A lone tyrosine sits midway along this helical binding site, among leucines and charged side chains. The target is a MarR family EPS-associated transcriptional regulator from Pandoraea cepalis, and the binder is a 67-residue minibinder. The structures and binding effects described here all come from prediction, so treat them as plausible estimates that nobody has measured.

Target sequence: MPVESSAIQMDMTSFMQSRQAKTQEDTYFRVLRILHENPDLTQRELAERLGVSVGGVNYCLKALMDRGWVKMQNFANSKNKFGYVYVLTPRGISQKAALTSRFLKRKMEEYELLKAEIMALKKEVKDEQDGDFQGVVQ

Starting binder: PNDAGLPGPQRRRNRRIRGYQAQIEVRKARLRALRAEYEQALAETPDDDPERAILLALRQGTFEAEQ

Computed backbone of the complex, before any changes:
């Protein structure tokens, strides 16, 4: 990721990198969750569920396989004579659990922040509508 | 909004109120987007998964916080 020298561009670059990291982690988590519950999906089927390109899925699967969390496995069934599927390894199952906890924590924090911000803004509206309170000095 | 004829201090107060209300609406839109994320996670979560109860509570919380 190239780094620009401008302070404004550095701020925007840092913000975009932080957002990209959270989005990528969520994608890894979603892929692991979907595969754990649906071990016989093809890359095309996985891309459809994620709403992303097949190329994006392929990149993500390669990264997960490089980490040892997912492996490609041969399969045969009555419909297909031979093919490949992607399954979670035992390490992948453990990492899915860890990512689930991080996901829920992040989403709970996002909810609590928005709730608190709305409550604070509603108080500002009420304070303006009600006018004032002036303490009386004894 | 029509502030015509109002005294200056009352016009300034009304602008602040409208500003806060607009900020509330932005946050409510973000709550709706967050609720959609919870709903997507629920659709991808098995019925017997213990995280399901947490997701349901969070979704309900977004309705309550939106009022």
């Amino acid at each position: 990721m190239p780094v620009e020298s401008s302070a404004i561009q550095m701020d925007m670059t840092s913000f975009m990198q932080s957002r990209q990291a959270k989005t990528q982690e969520d994608t890894y988590f979603r892929v692991l969750r979907i595969l754990h519950e649906n071990p016989d999906l093809t890359q095309r089927e996985l891309a459809e569920r994620l709403g992303v390109s097949v190329g994006g899925v392929n990149y993500c699967l390669k990264a997960l396989m490089d980490r040892g969390w997912v492996k490609m496995q041969n399969f045969a069934n009555s419909k297909n004579k031979f093919g490949y599927v992607y399954v979670l390894t035992p390490r992948g199952i453990s990492q899915k659990a860890a990512l689930t906890s991080r996901f829920l924590k992040r989403k709970m924090e996002e909810y609590e922040l928005l709730k608190a911000e709305i409550m604070a803004l509603k108080k500002e509206v009420k304070d303006e509508q009600d006018g004032d309170f002036q303490g009386v000095v004894q | 909004p029509n502030d015509a004829g109002l005294p200056g201090p009352q016009r300034r107060r009304n602008r602040r109120i409208r500003g806060y209300q607009a900020q509330i609406e932005v946050r409510k839109a973000r709550l709706r987007a967050l609720r959609a994320e919870y709903e997507q996670a629920l659709a991808e979560t098995p019925d017997d998964d213990p995280e399901r109860a947490i997701l349901l509570a969070l979704r309900q919380g977004t309705f309550e916080a939106e009022q």

The binder's first helix runs along the target from Glu128, past Leu121, Ile118 and Leu114, to Phe103. Its second helix meets the target's Leu104, Met108 and that tyrosine, Tyr111. All mutations are in the binder, and each candidate is compared with the template, meaning the best design so far.

The first candidate, Q21N, R27E and E51L, is predicted to weaken binding severely, and no reliable pose emerges. In the template, binder Arg27 lies across the target's Leu114, Ile118 and Leu121 and forms a salt bridge with Glu117. Glutamate would shorten that reach and put acid against acid. It is the likeliest culprit, since binder Gln21 and Glu51 only graze the target, but it isn't tested alone.

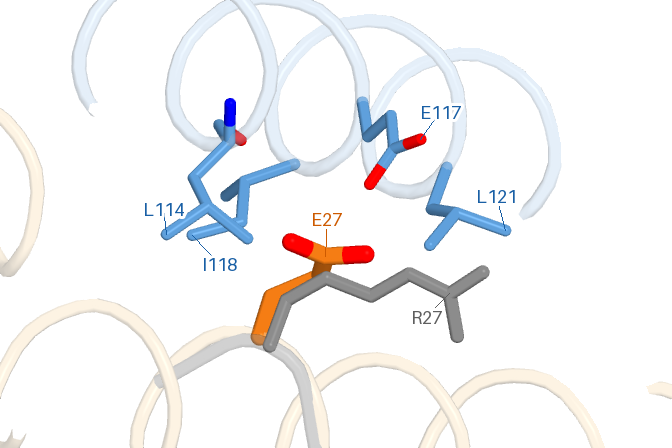
R27E laid onto the earlier pose by target Leu114, Glu117, Ile118 and Leu121, with the old side chain gray, the new one orange and the target's residues blue. Throughout, dashed lines are the polar contacts of just the one model drawn; the text follows the consensus of the predictions, so the two can differ.

Y20F, Q21L and I24L together are computed to be neutral. On the first helix, Phe20 meets the target's Glu124 and Glu128, whereas tyrosine met Leu121, Glu124 and Val125. Binder Leu21 picks up Val125 and Leu24 adds Ile118, while Arg27 slips off Leu121. Contacts seem mostly to be redistributed, and the template stays.

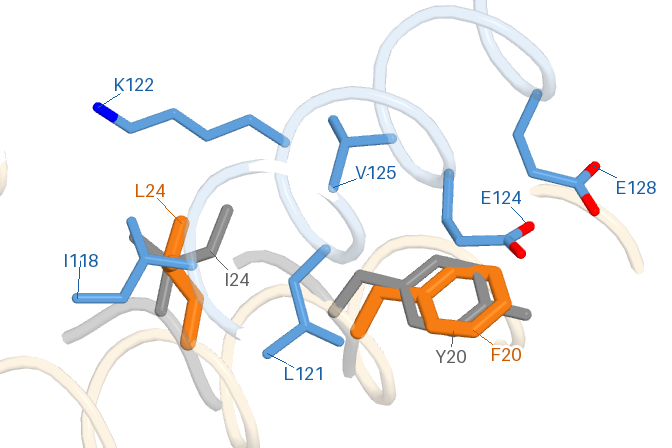
Y20F and I24L with target Ile118, Leu121, Lys122, Glu124, Val125 and Glu128.

Pairing R13Y with P46M underperforms badly in silico, and the binder adopts a different pose. Binder Arg13 had rested against the target's Glu128, and Pro46, in the loop between the helices, against the target's Glu37. Neither replacement keeps a steady contact. Losing a positive charge near an acid could matter, as could loosening the loop.

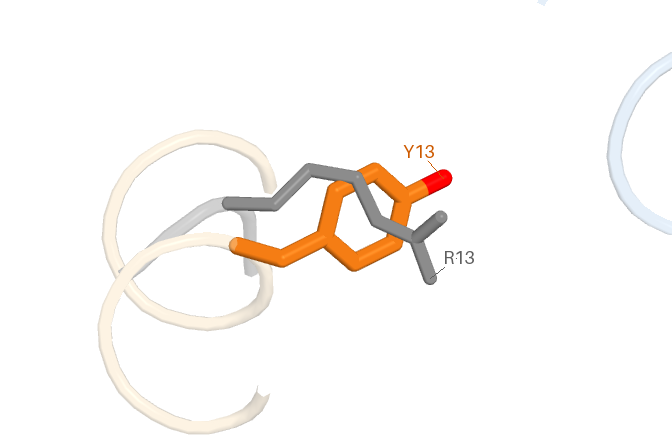
R13Y, with the old binder laid onto the new pose and no target residue near enough to draw.

With E37D, T45Y and A65K, the computed result is strongly unfavorable and the binder has no dependable placement. Binder Glu37 had a salt bridge to target Lys107, which a shorter aspartate may struggle to reach. Binder Ala65 lay against target Lys115, an awkward neighbor for another lysine. Tyr45 also adds bulk to the loop, so there are several suspects.

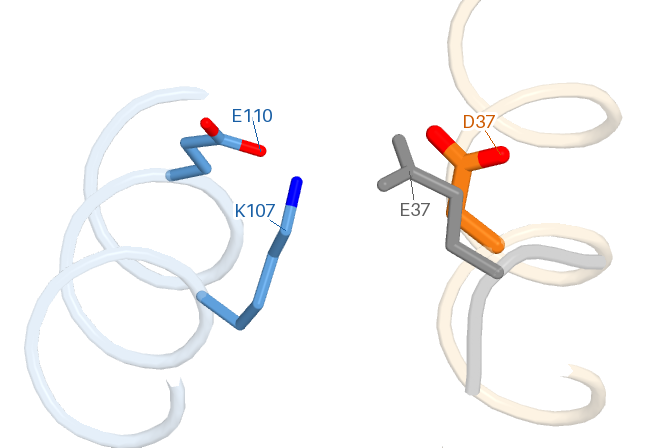
E37D laid onto the earlier pose, beside target Lys107 and Glu110.

Combining R30Y, L31F and E44D is predicted to diminish binding sharply, again without a credible pose. Binder Arg30 and Leu31 both cover the target's Leu114, with Leu31 also reaching Ile118, and two rings might crowd that spot. Shortening binder Glu44 also endangers its salt bridges to the target's Arg30 and Arg33.

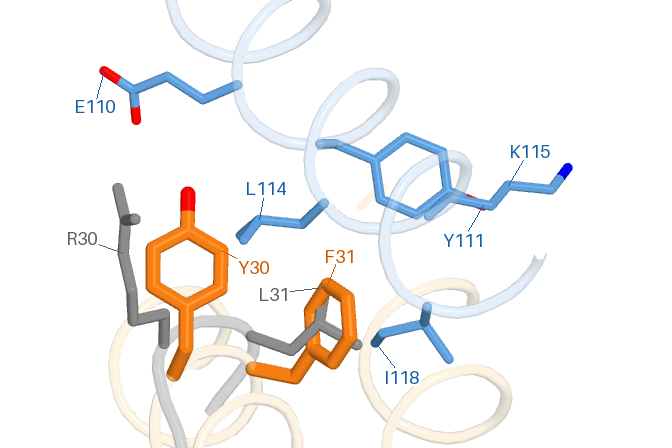
L31F and R30Y laid onto the earlier pose, near target Tyr111, Leu114 and Ile118.

Y20R, Q23R and E51Y perform on a par with the template in silico. Binder Arg20 keeps the tyrosine's contacts and adds a salt bridge to target Glu124, while Arg23 touches Leu121 as glutamine did. On the second helix, Tyr51 settles against the target's Thr100 and Leu104. The extra contacts bring no net predicted gain, and these mutations aren't kept.

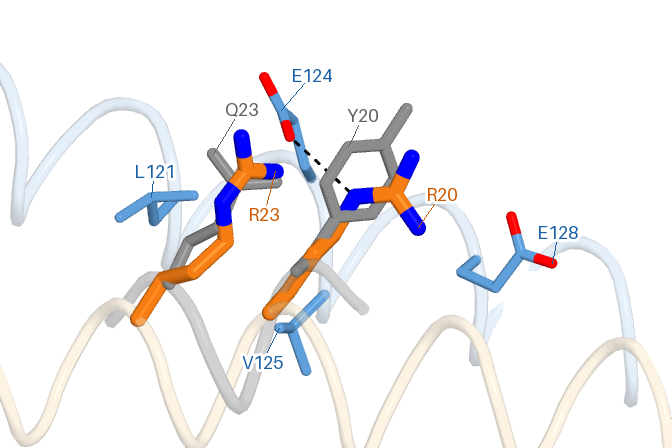
Y20R and Q23R with target Leu121, Glu124, Val125 and Glu128.

Next come Y20F and T45S, which are predicted to strengthen binding. Binder Phe20 keeps the target's Glu124 and Val125 and trades Leu121 for Glu128. Ser45 only brushes target Arg33, as threonine did. Elsewhere, binder Leu34 and Glu37 close onto target Lys107, and Glu51 onto Thr100, which suggests slightly snugger seating. Y20F was also part of a neutral candidate, so I wouldn't credit it alone. Both mutations enter the template.

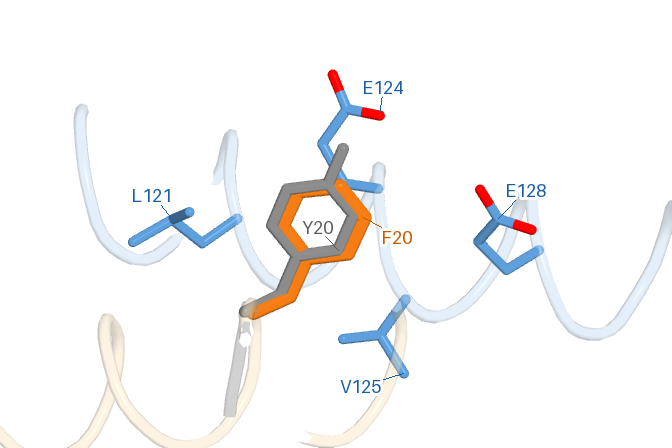
Y20F with target Leu121, Glu124, Val125 and Glu128.

Against this new template, Y38P, E44K and P46E are computed to be unfavorable. Binder Tyr38 had leaned on target Lys107 and hydrogen-bonded to its backbone. Proline loses both interactions and tends to disrupt a helix. Binder Lys44 finds a salt bridge with the target's Glu37 but gives up those to the target's Arg30 and Arg33. Glu46 also loses the proline's hold on target Glu37.

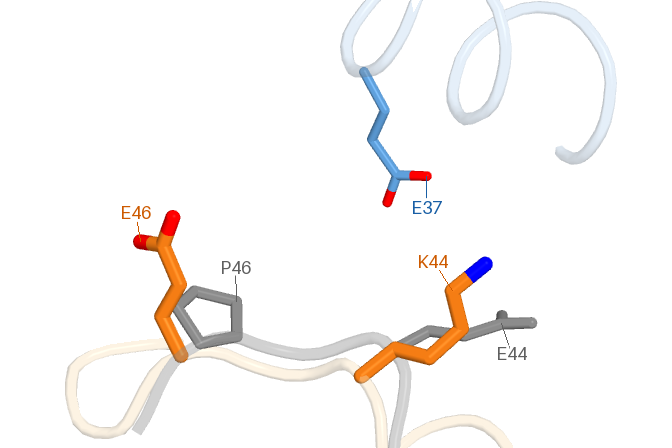
E44K and P46E near target Glu37, with the old binder laid onto the new pose.

The candidate carrying Q21N, R27L and R30Q underperforms in silico. Binder Leu27 still touches the target's Glu117 and Ile118, but the salt bridge is gone, along with the contacts to Leu114 and Leu121. Gln30 stays on Leu114, and Asn21 remains marginal. My inference is that position 27 benefits from both the length and the charge of arginine.

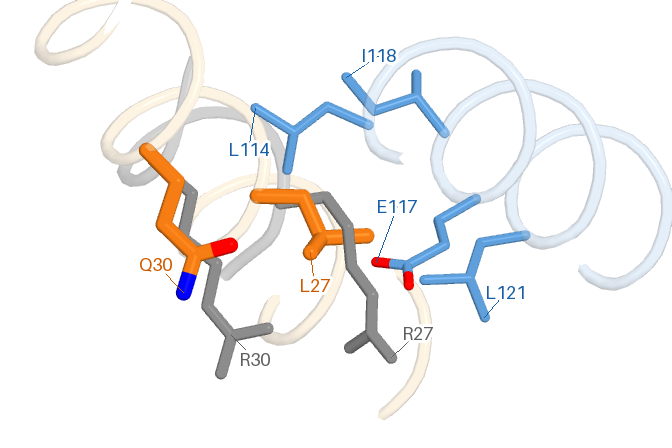
R27L and R30Q with target Leu114, Glu117, Ile118 and Leu121.

R13Q, F20L and I24F are predicted to diminish binding. In the current template, binder Arg13 forms a salt bridge with target Asp132. Glutamine loses it, though it hydrogen-bonds to the backbone of Glu128. Binder Leu20 no longer reaches Glu128, and Phe24 swaps Leu121 for Ile118. The contacts gained with Y20F and T45S at target Lys107 and Thr100 also disappear, so the cost may extend along the interface.

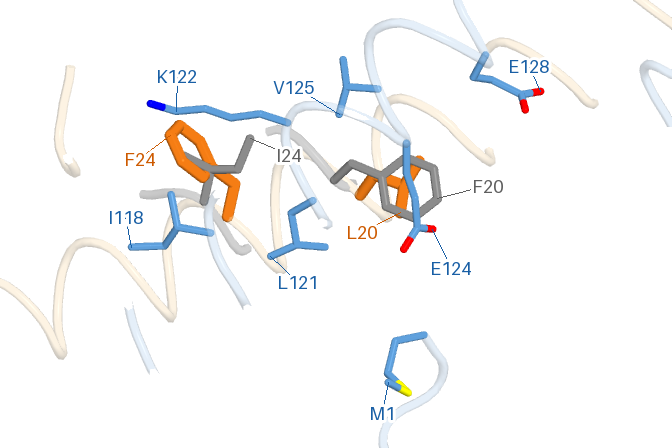
F20L and I24F with target Ile118, Leu121, Lys122, Glu124, Val125 and Glu128.

For I24L, R27F and L58I, the prediction is much weaker binding, with no trustworthy pose. I24L was tolerated in earlier company, which shifts suspicion to the other two. Phenylalanine cannot replace the salt bridge from binder Arg27 to target Glu117. Binder Leu58 nestles against the target's Met108 and Tyr111, where isoleucine, branching closer to the backbone, may fit less well.

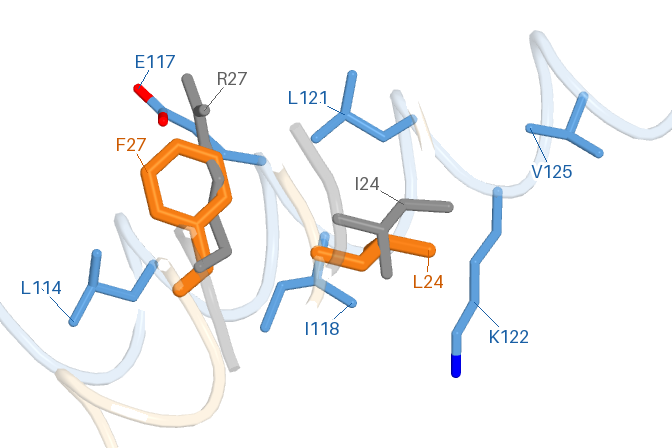
R27F and I24L near target Leu114, Glu117, Ile118, Leu121 and Lys122.

A candidate with L34I, T62P and A65I is computed to be unfavorable. Binder Ile34 keeps leucine's partners on the target, Lys107, Glu110 and Tyr111, so the visible damage is on the second helix. There Pro62 touches Met108 instead of Tyr111, and Ile65 loses alanine's contact with Lys115. Proline may distort this helix, and new contacts elsewhere don't appear to compensate.

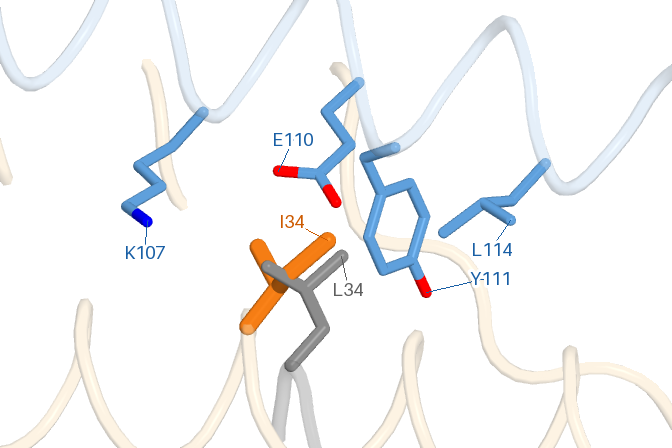
L34I with target Lys107, Glu110, Tyr111 and Leu114.

Q40E, E51S and A65D are predicted to weaken binding, and the pose shifts. Binder Glu40 gains a salt bridge to the target's Arg30, and other salt bridges form as well. However, the small Ser51 keeps only target Thr100 and lets go of Leu104, Asp65 scarcely reaches Lys115, and binder Ala41 leaves Phe103. Added charge pairs seem a poor substitute for covering this hydrophobic patch.

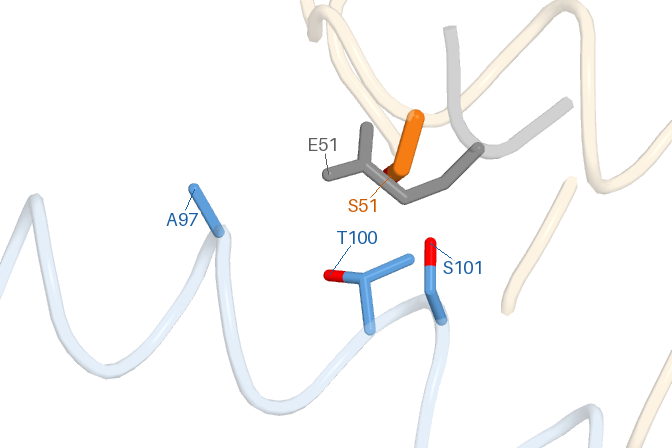
E51S near target Ala97, Thr100 and Ser101, with the old binder laid onto the new pose.

The combination of Y38L, D49E and E51F outperforms the template in silico. Where binder Glu51 touched the target's Thr100 and Leu104, Phe51 also reaches Phe29, Arg33 and Phe103. Binder Leu38 stays against Lys107 without the tyrosine's hydrogen bond, and Glu49 has no lasting contact. A nonpolar ring filling a largely hydrophobic pocket is the most plausible explanation. Still, tyrosine and leucine at 51 appeared in candidates that didn't improve, and nothing isolates E51F. All three mutations are carried forward.

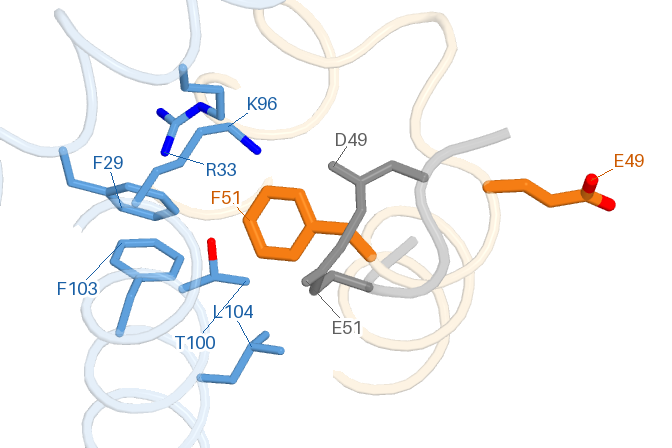
E51F and D49E with target Phe29, Arg33, Lys96, Thr100, Phe103 and Leu104.

On that template, K28R, E39R and I54A are predicted to diminish binding. Binder Ile54 had lain against target Leu104, and alanine only skims it, presumably leaving a gap. Binder Arg28 brings its positive charge close to target Lys122, whereas the lysine merely grazed Ile118. Position 39 makes no steady contact either way.

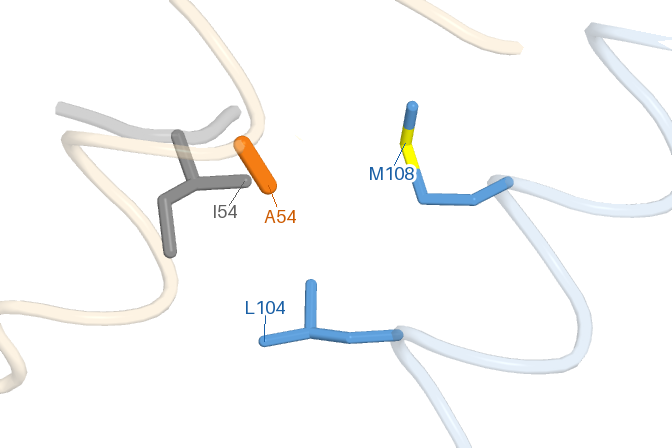
I54A with target Leu104 and Met108.

K28R with D47N and L56E also underperforms in silico. In the loop, binder Asn47 turns a like-charge encounter with the target's Glu37 into a hydrogen bond, which looks helpful. But binder Arg28 again approaches target Lys122, and binder Leu58 loses Met108. Position 56 stays clear of the target, so the contacts say little about it. Repulsion at Lys122 fits both K28R candidates without being proven by either.

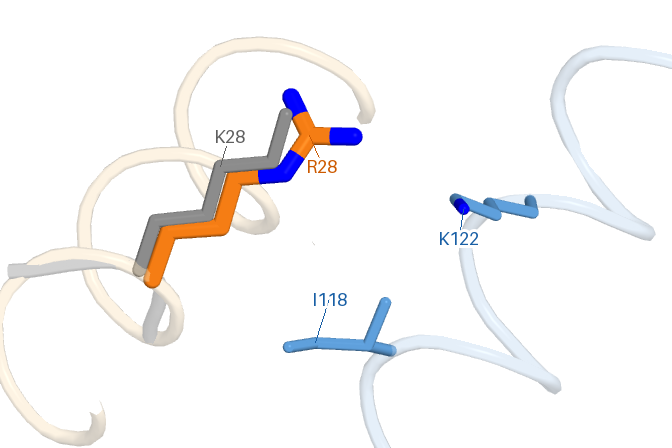
K28R with target Ile118 and Lys122.

The best design overall carries Y20F, Y38L, T45S, D49E and E51F. It outperforms the starting binder in silico, and its interface is predicted with confidence.

Final binder: PNDAGLPGPQRRRNRRIRGFQAQIEVRKARLRALRAELEQALAESPDDEPFRAILLALRQGTFEAEQ

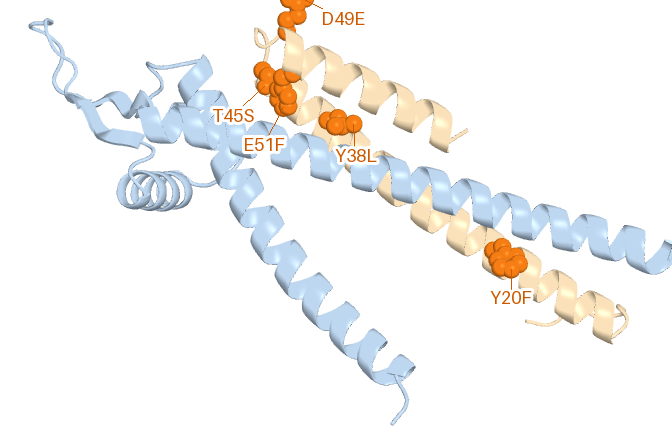
The final complex, with the target pale blue, the binder pale orange and the side chains that differ from the start as orange spheres.

So what do the predictions favor against this target? Along the binder's first helix, they favor aliphatic side chains, Ile24, Leu31 and Leu34, over the target's stripe from Leu121 down to Tyr111. Position 20 does well with phenylalanine by the target's Glu124 and Val125, though tyrosine and arginine are accommodated, and leucine suffices at 38. On the second helix, they favor phenylalanine at 51 in the pocket by target Phe29, Phe103 and Leu104, backed by Ile54 and Leu58, with a small alanine at 65.

The preferred charges complement the target's. Binder Arg27 pairs with Glu117, Arg13 and Arg16 with Asp132 and Glu128, binder Glu37 with Lys107, and Glu44 with the target's Arg30 and Arg33. The predictions argue against replacing Arg27, putting proline in either helix, shrinking 51 or 54, or pushing positive charge toward target Lys122. Every candidate changes several residues at once, so each of these preferences remains an inference.